Mutating a minibinder against a Megasphaera DUF1653 protein

The target was a DUF1653 domain-containing protein from Megasphaera: MKFFYKRDYPQPGEKWRHFKGHVYKILFIAGDTEREGLDIVYQSTEAPRLKWVRPLTMFMSEVDHEKYPDVTQKWRFEKVADADE

The starting design was a helical minibinder of 92 residues: SEEEVERLMRRLANASMEELIRGMLPMLLKFIREGDQRTWIKLLDLAVEERGFTARDNDRLLRLAEEEGVSEVNIARITSAYTLSAFQRRNQ

In silico complex, binder last:
């Protein structure tokens, strides 16, 4: 199985916006012992700043525009420019 | 740049692993300063393929970076890049 992404991988310290508007801070990438692949760990920038984990492939995937036809963002998560910190 | 990576690896082709690790440190510091993960992963891949660079060698390099005073987020960048590189190599 190949993990190809057409864009740069998220790096710890970066902020990324979910298509529903929430912004998350990337914490790290880790190997998954229960299934083949990598997970990405990230944290809400909003209170109570919960930490989340998701397969990296899902994090890097496109929005399902059939399910969300009004969403204009292409990717489920998009990097926020550093000036928005 | 990728050219800098290839030049470094040619220059150090016959160096000891210790010399290679120390020679990699300036490029690691450049990676965490500038964020060019692709170039850094290219260097990692060449070090593994051509010189047998291991996870232990990456840990030695990380310890050198810690002596330079790098932050916790930059430590995470270093370890995450190695993890990415290792998993991508398994899937080639």

The site combined the target's N-terminal loop, from Met1 to Pro12, with strand residues such as Ile29 and Leu38. Binder helix 5 ran from target Pro12 past Ile29 and Tyr9 to Leu38, a largely nonpolar surface. From helix 3, binder Gln37 rested against target Gln11, and binder Arg38 formed a salt bridge with target Asp8.

The structures and binding effects described here, however plausible, were computed rather than measured. Each mutant was made from, and compared with, the best design so far, called the template.

Versus the starting template, p.Arg77Tyr was predicted to bind worse. On helix 5, the arginine had lain against target Pro12 and hydrogen bonded to its backbone. The mutant could not be placed reliably on the target, but a stiff aromatic ring probably could not reproduce the reach of a long, flexible hydrogen bond donor.

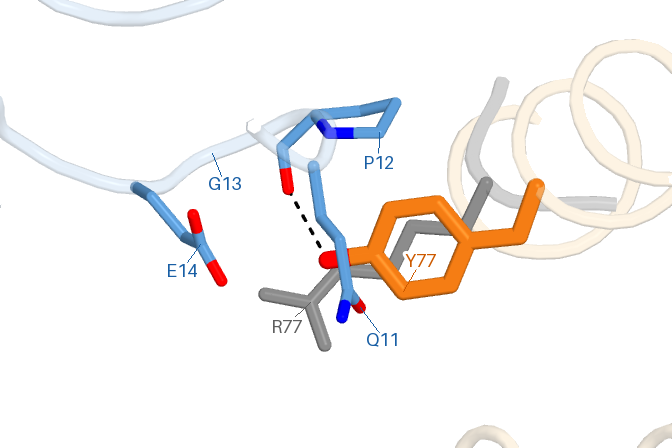
Binder p.Arg77Tyr beside target Gln11, Pro12 and Glu14, with the old side chain in gray, the new one in orange and target residues in blue. The close-ups each come from a single predicted structure, whose polar contacts are dashed; some don't hold up in repeat predictions, and the text doesn't count them.

The p.Asn91Phe substitution was about neutral for predicted affinity and was not kept. Near the end of helix 5, the asparagine had touched target Phe3, whereas the phenylalanine met target Glu36. Binder Arg38 picked up Phe3, and binder Leu84 lost target Leu38, which suggested an even trade of contacts.

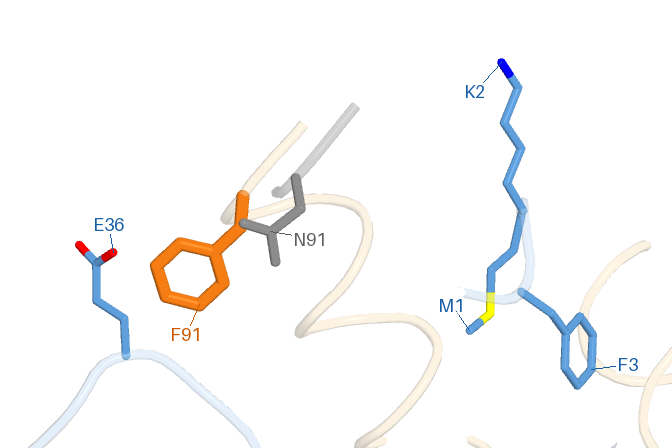
Binder p.Asn91Phe with target Met1, Lys2, Phe3 and Glu36.

Modeling suggested that, with p.Ala76Trp and p.Ser80Met together, the binder lost much of its affinity. Both small helix 5 residues had sat against target Pro12, and the serine had also hydrogen bonded to the backbone of target Ile29. No dependable complex emerged. Crowding around the proline was a plausible cause, though this mutant alone could not show which mutation was responsible.

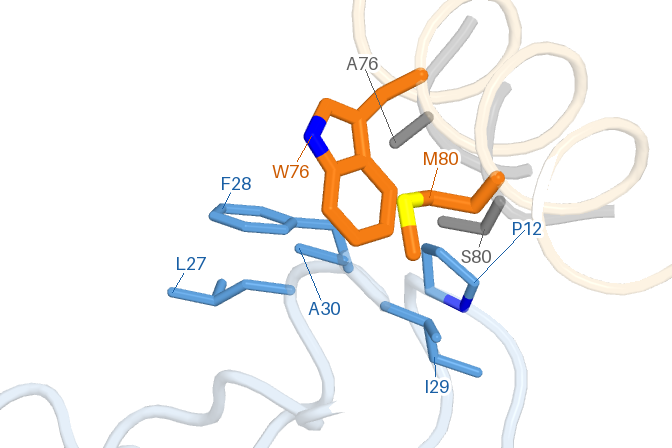
Binder p.Ala76Trp and p.Ser80Met, laid onto the template's pose, near target Pro12, Phe28 and Ile29.

On binder helices 2 and 5 respectively, p.Phe31Thr and p.Thr83Arg greatly weakened predicted binding. The phenylalanine had only grazed target Gln11, while the threonine had rested on target Ala30. The mutant's placement was uncertain. Losing an aromatic ring might have loosened the binder's own fold, or a long, charged arginine might have fitted poorly against the target strand.

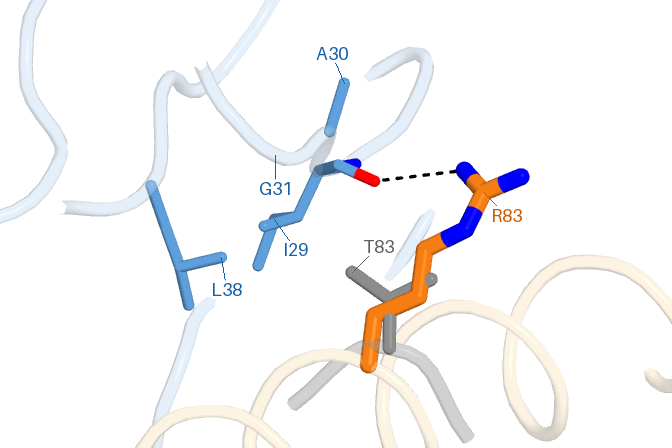
Binder p.Thr83Arg facing target Ile29, Ala30, Gly31 and Leu38.

Versus the template, the helix 5 pair p.Val73Ile and p.Gln88Phe was predicted to bind about equally well. The valine had packed against target Pro12, but the isoleucine only brushed it and Gly13. The phenylalanine replaced a hydrogen bond to target Tyr9 with packing on target Met1, Phe4 and Tyr9. The binder shifted, bringing its Gln37 onto target Asp8 and Tyr9 while losing hydrogen bonds to target Gln11 and Ile29. Gains and losses apparently cancelled, and the template stayed.

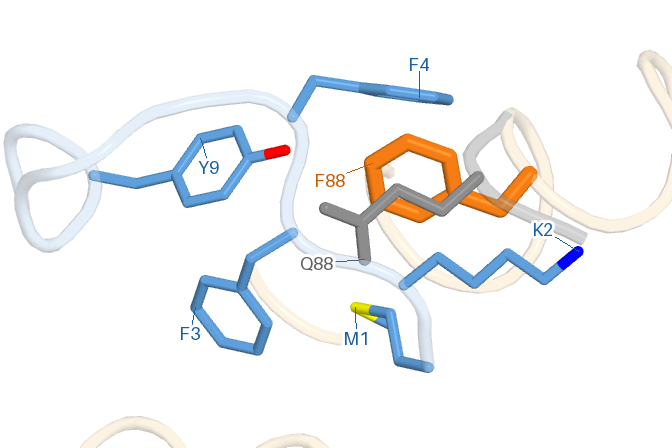
Binder p.Gln88Phe among target Met1, Phe4 and Tyr9.

The p.Leu84Met substitution made little difference to computed affinity and was also set aside. The methionine kept the leucine's contacts from helix 5 to target Tyr9, Ile29 and Leu38, and added target Met1. The pose moved, with helix 3 gaining contacts to target Tyr9 and Gln11. This greasy patch seemed to accept either nonpolar side chain.

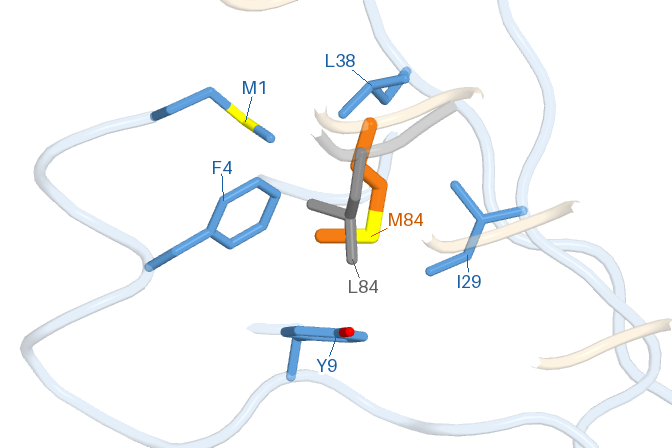
Binder p.Leu84Met with target Met1, Tyr9, Ile29 and Leu38.

Modeling suggested that the binder lost affinity upon p.Phe87Ile. The ring, late in helix 5, had covered target Gly37 and Leu38, and the mutant had no convincing bound arrangement. Glycine leaves the backbone exposed to a flat ring, and a shorter, branched isoleucine may have been unable to cover that surface.

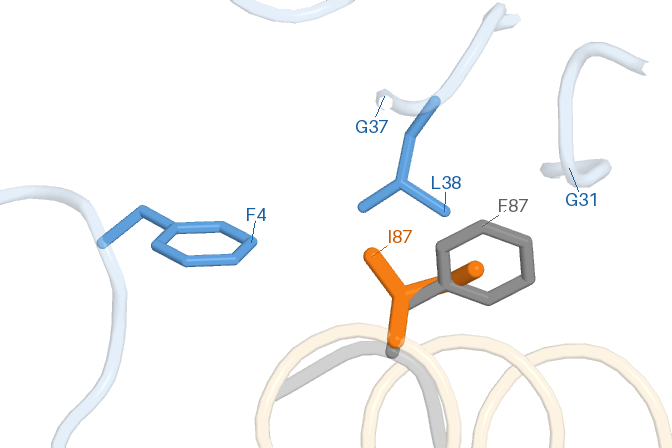
Binder p.Phe87Ile near target Phe4, Gly31, Gly37 and Leu38.

On binder helix 3, p.Gln37Glu weakened predicted binding. The glutamine had leaned on target Gln11, but the glutamate's contacts could not be established. Since the two are nearly the same shape, the likely cost was the negative charge, perhaps unwelcome near target Asp8, or the loss of the amide's ability to donate hydrogen bonds.

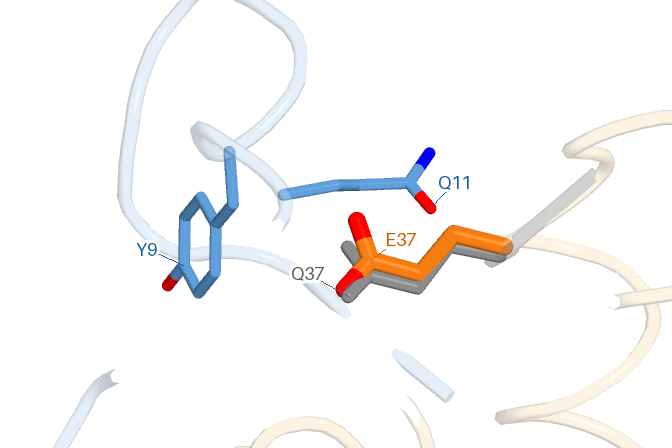
Binder p.Gln37Glu beside target Tyr9 and Gln11.

Versus the template, p.Arg77Asp was predicted to bind far worse. It gave no trustworthy model of the complex. Aspartate is short and cannot donate a hydrogen bond to a backbone carbonyl, so it presumably gave up both of the arginine's interactions with target Pro12. Repulsion from nearby target Glu14 may have added to the damage.

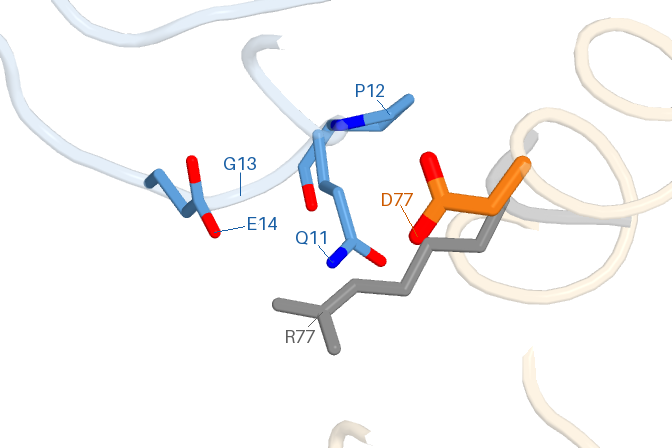
Binder p.Arg77Asp, laid onto the template's pose, near target Gln11, Pro12 and Glu14.

The p.Phe87Leu substitution reduced expected affinity. Like isoleucine, leucine left the binding mode unresolved. Both are hydrophobic, so greasiness alone seemed insufficient over target Gly37 and Leu38, where the breadth and flatness of the ring probably mattered.

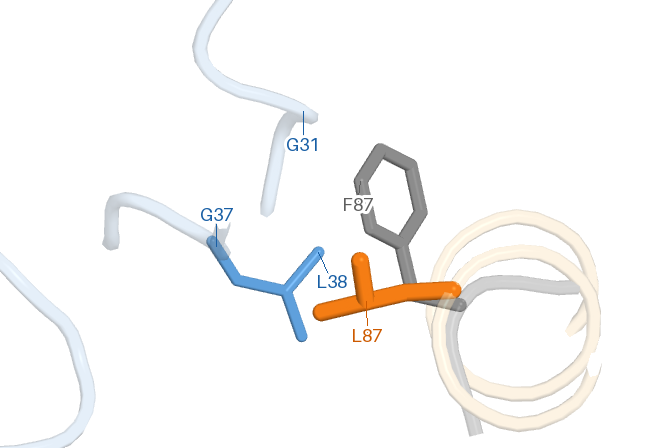
Binder p.Phe87Leu with target Gly31, Gly37 and Leu38.

Modeling suggested that, with p.Phe31Ala and p.Arg77Ala, the binder lost affinity. These mutations removed a ring that had skimmed target Gln11 and the side chain that had held target Pro12, and no clear pose remained. The result fitted the earlier losses at binder position 77, although the share due to position 31 could not be separated.

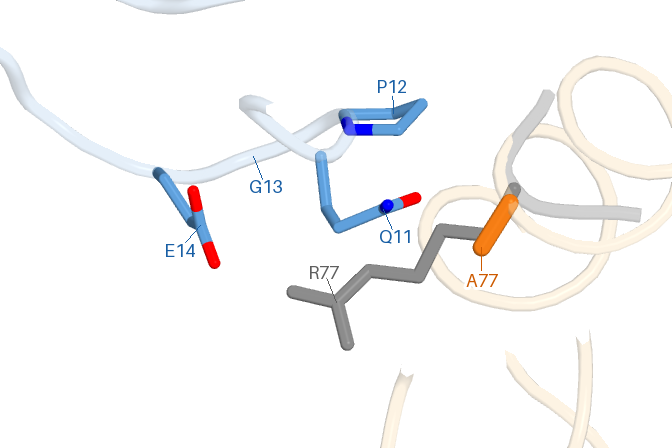
Binder p.Arg77Ala next to target Gln11, Pro12, Gly13 and Glu14.

In the middle of binder helix 5, p.Ser80Met on its own greatly strengthened predicted binding, and this mutant became the template. The serine's hydrogen bond to the backbone of target Ile29 disappeared, but the methionine packed across target Gln11, Pro12 and Ile29. A flexible, nonpolar chain probably filled the space between loop and strand better than a small hydroxyl group could.

The binder also shifted. Its Gln37 settled against target Asp8 and Tyr9 and hydrogen bonded to the Tyr9 backbone, while binder Gly35, Thr83 and Leu84 let go of target Gln11, Ala30 and Ile29, respectively. In hindsight, the tryptophan at binder position 76 was the likely problem in the earlier pairing, at least alongside this methionine.

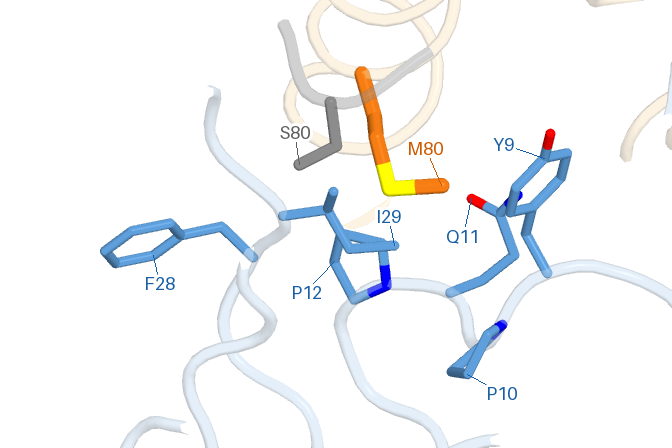
Binder p.Ser80Met among target Tyr9, Gln11, Pro12 and Ile29.

Versus the new template, p.Asn74Asp with p.Ala81Phe was predicted to bind far worse. Neither helix 5 position had been in steady contact with the target, and the aspartate stayed clear of it. The phenylalanine pressed onto target Gln11, which lost its hydrogen bond to binder Gln37 and its packing with binder Trp40. Binder Arg38 also lost a hydrogen bond to the backbone of target Tyr5. Despite new packing elsewhere, the ring may have displaced better interactions, though the aspartate could have contributed too.

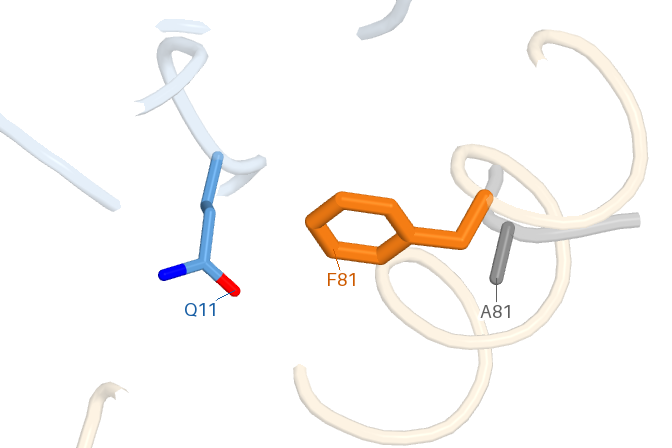
Binder p.Ala81Phe beside target Gln11.

The p.Ile41Val substitution reduced computed affinity. From helix 3, the valine still reached target Met1 and Phe3, as the isoleucine had. Binder Arg38 exchanged its hydrogen bond to the target Tyr5 backbone for a salt bridge with target Asp8, and helix 5 gained some packing. The contacts did not clearly explain the loss, but the smaller side chain may have fitted less snugly.

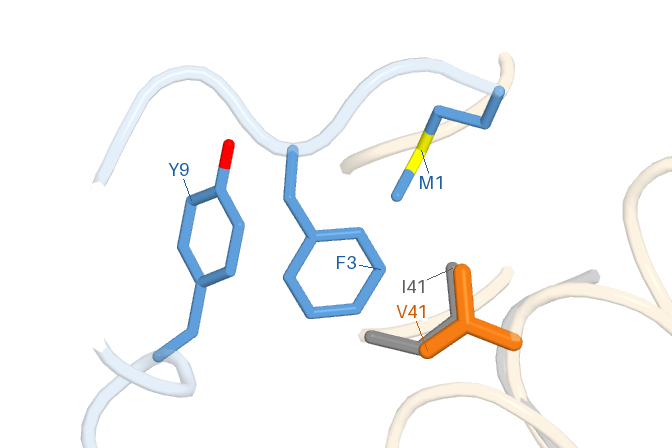
Binder p.Ile41Val with target Met1, Phe3 and Tyr9.

Modeling suggested that the binder roughly retained its affinity upon p.Val73Ile and p.Asn91Gln, so the template was unchanged. Like the valine, the isoleucine made only glancing contact with target Pro12. At the other end of helix 5, the glutamine reached target Glu36, where the asparagine had lacked a steady partner. Both changes seemed too peripheral to matter much here.

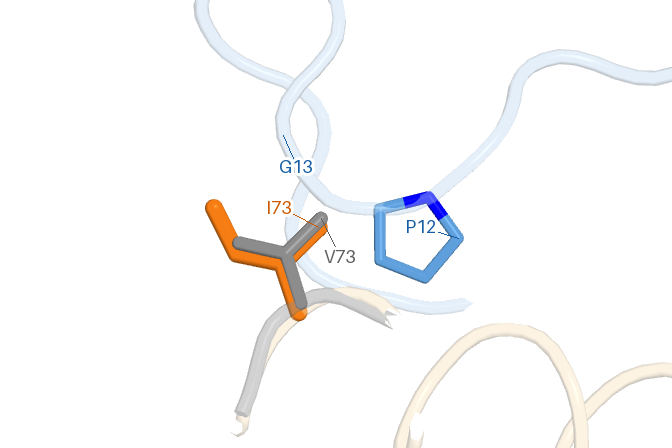
Binder p.Val73Ile near target Pro12 and Gly13.

On binder helix 5, p.Thr79Asp and p.Asn91Gln together strengthened predicted binding, and both entered the template. Position 79 had no lasting target contact before or after, and the new glutamine only skimmed target Glu36 and Gly37. Binder Thr83 and Leu84 gained packing on target Ile29, while binder Phe87 left target Gly37. The benefit may therefore have been indirect, through how the helix sat on the strand. Neither mutation was tested alone, so neither could take the credit.

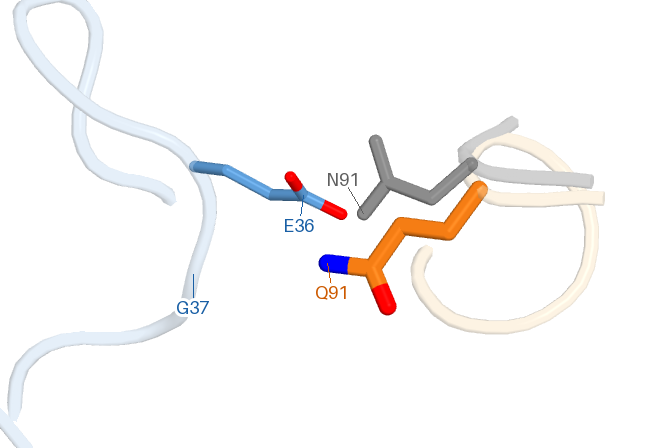
Binder p.Asn91Gln beside target Glu36 and Gly37.

Versus that template, p.Trp40Tyr with p.Leu84Asp was predicted to bind far worse. The helix 3 tryptophan had lain against target Gln11, and the leucine against target Tyr9 and Ile29. The mutant could not be positioned with confidence. Burying a charge in that nonpolar patch would be costly, although the smaller ring at binder position 40 may also have hurt.

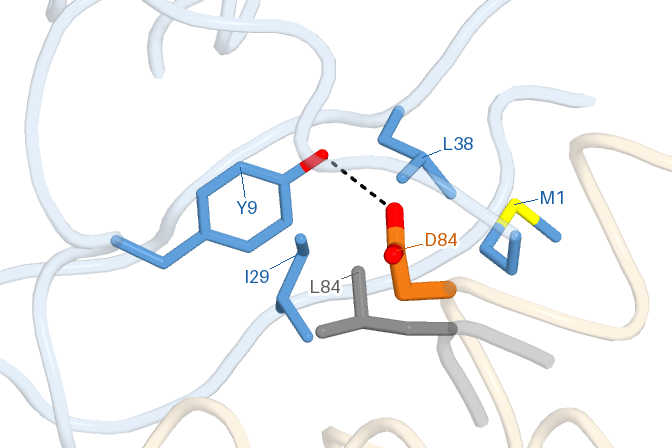
Binder p.Leu84Asp with target Met1, Tyr9, Ile29 and Leu38.

The best design carried p.Thr79Asp, p.Ser80Met and p.Asn91Gln, had a confidently modeled interface, and was predicted to bind far better than the start: SEEEVERLMRRLANASMEELIRGMLPMLLKFIREGDQRTWIKLLDLAVEERGFTARDNDRLLRLAEEEGVSEVNIARIDMAYTLSAFQRRQQ

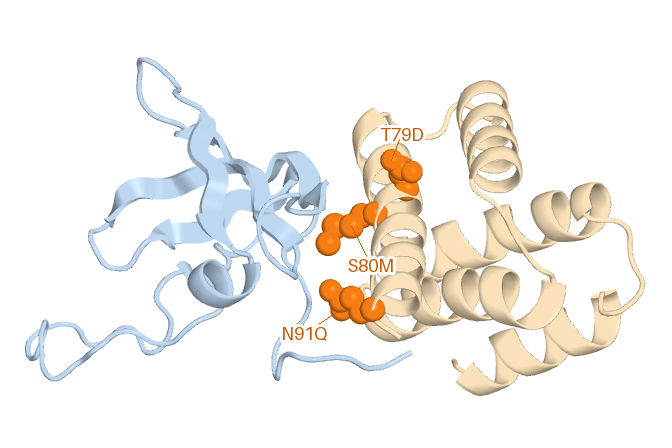
The whole final complex, with the target in pale blue, the binder in pale orange and the side chains that differ from the start as orange spheres.

The predictions favored a binder that laid a nonpolar stripe of helix 5 across the target's loop and strands. The clearest gain came from methionine at binder position 80, which finally spanned target Tyr9, Gln11, Pro12 and Ile29. Binder position 84 suited leucine or methionine against target Tyr9 and Ile29. Position 87, over target Gly31 and Leu38, preferred phenylalanine to leucine or isoleucine. At the margins, binder Asp79 and Gln91 were favored as a pair.

The models also favored hydrogen bonds to the exposed backbone of the target loop, with binder Arg77 reaching target Pro12 and an uncharged binder Gln37 reaching target Tyr9. Binder Arg38 and Asp45 made similar bonds but were never varied. Against target Met1 and Phe3, binder position 41 did better with isoleucine than with valine.

The predictions argued against replacing binder Arg77 and against acidic residues at binder positions 37 and 77. With less certainty, because the mutations came in pairs, they also disfavored charge at 83 or 84, smaller residues at 31, and bulky rings at 76 or 81, beside target Pro12 and Gln11.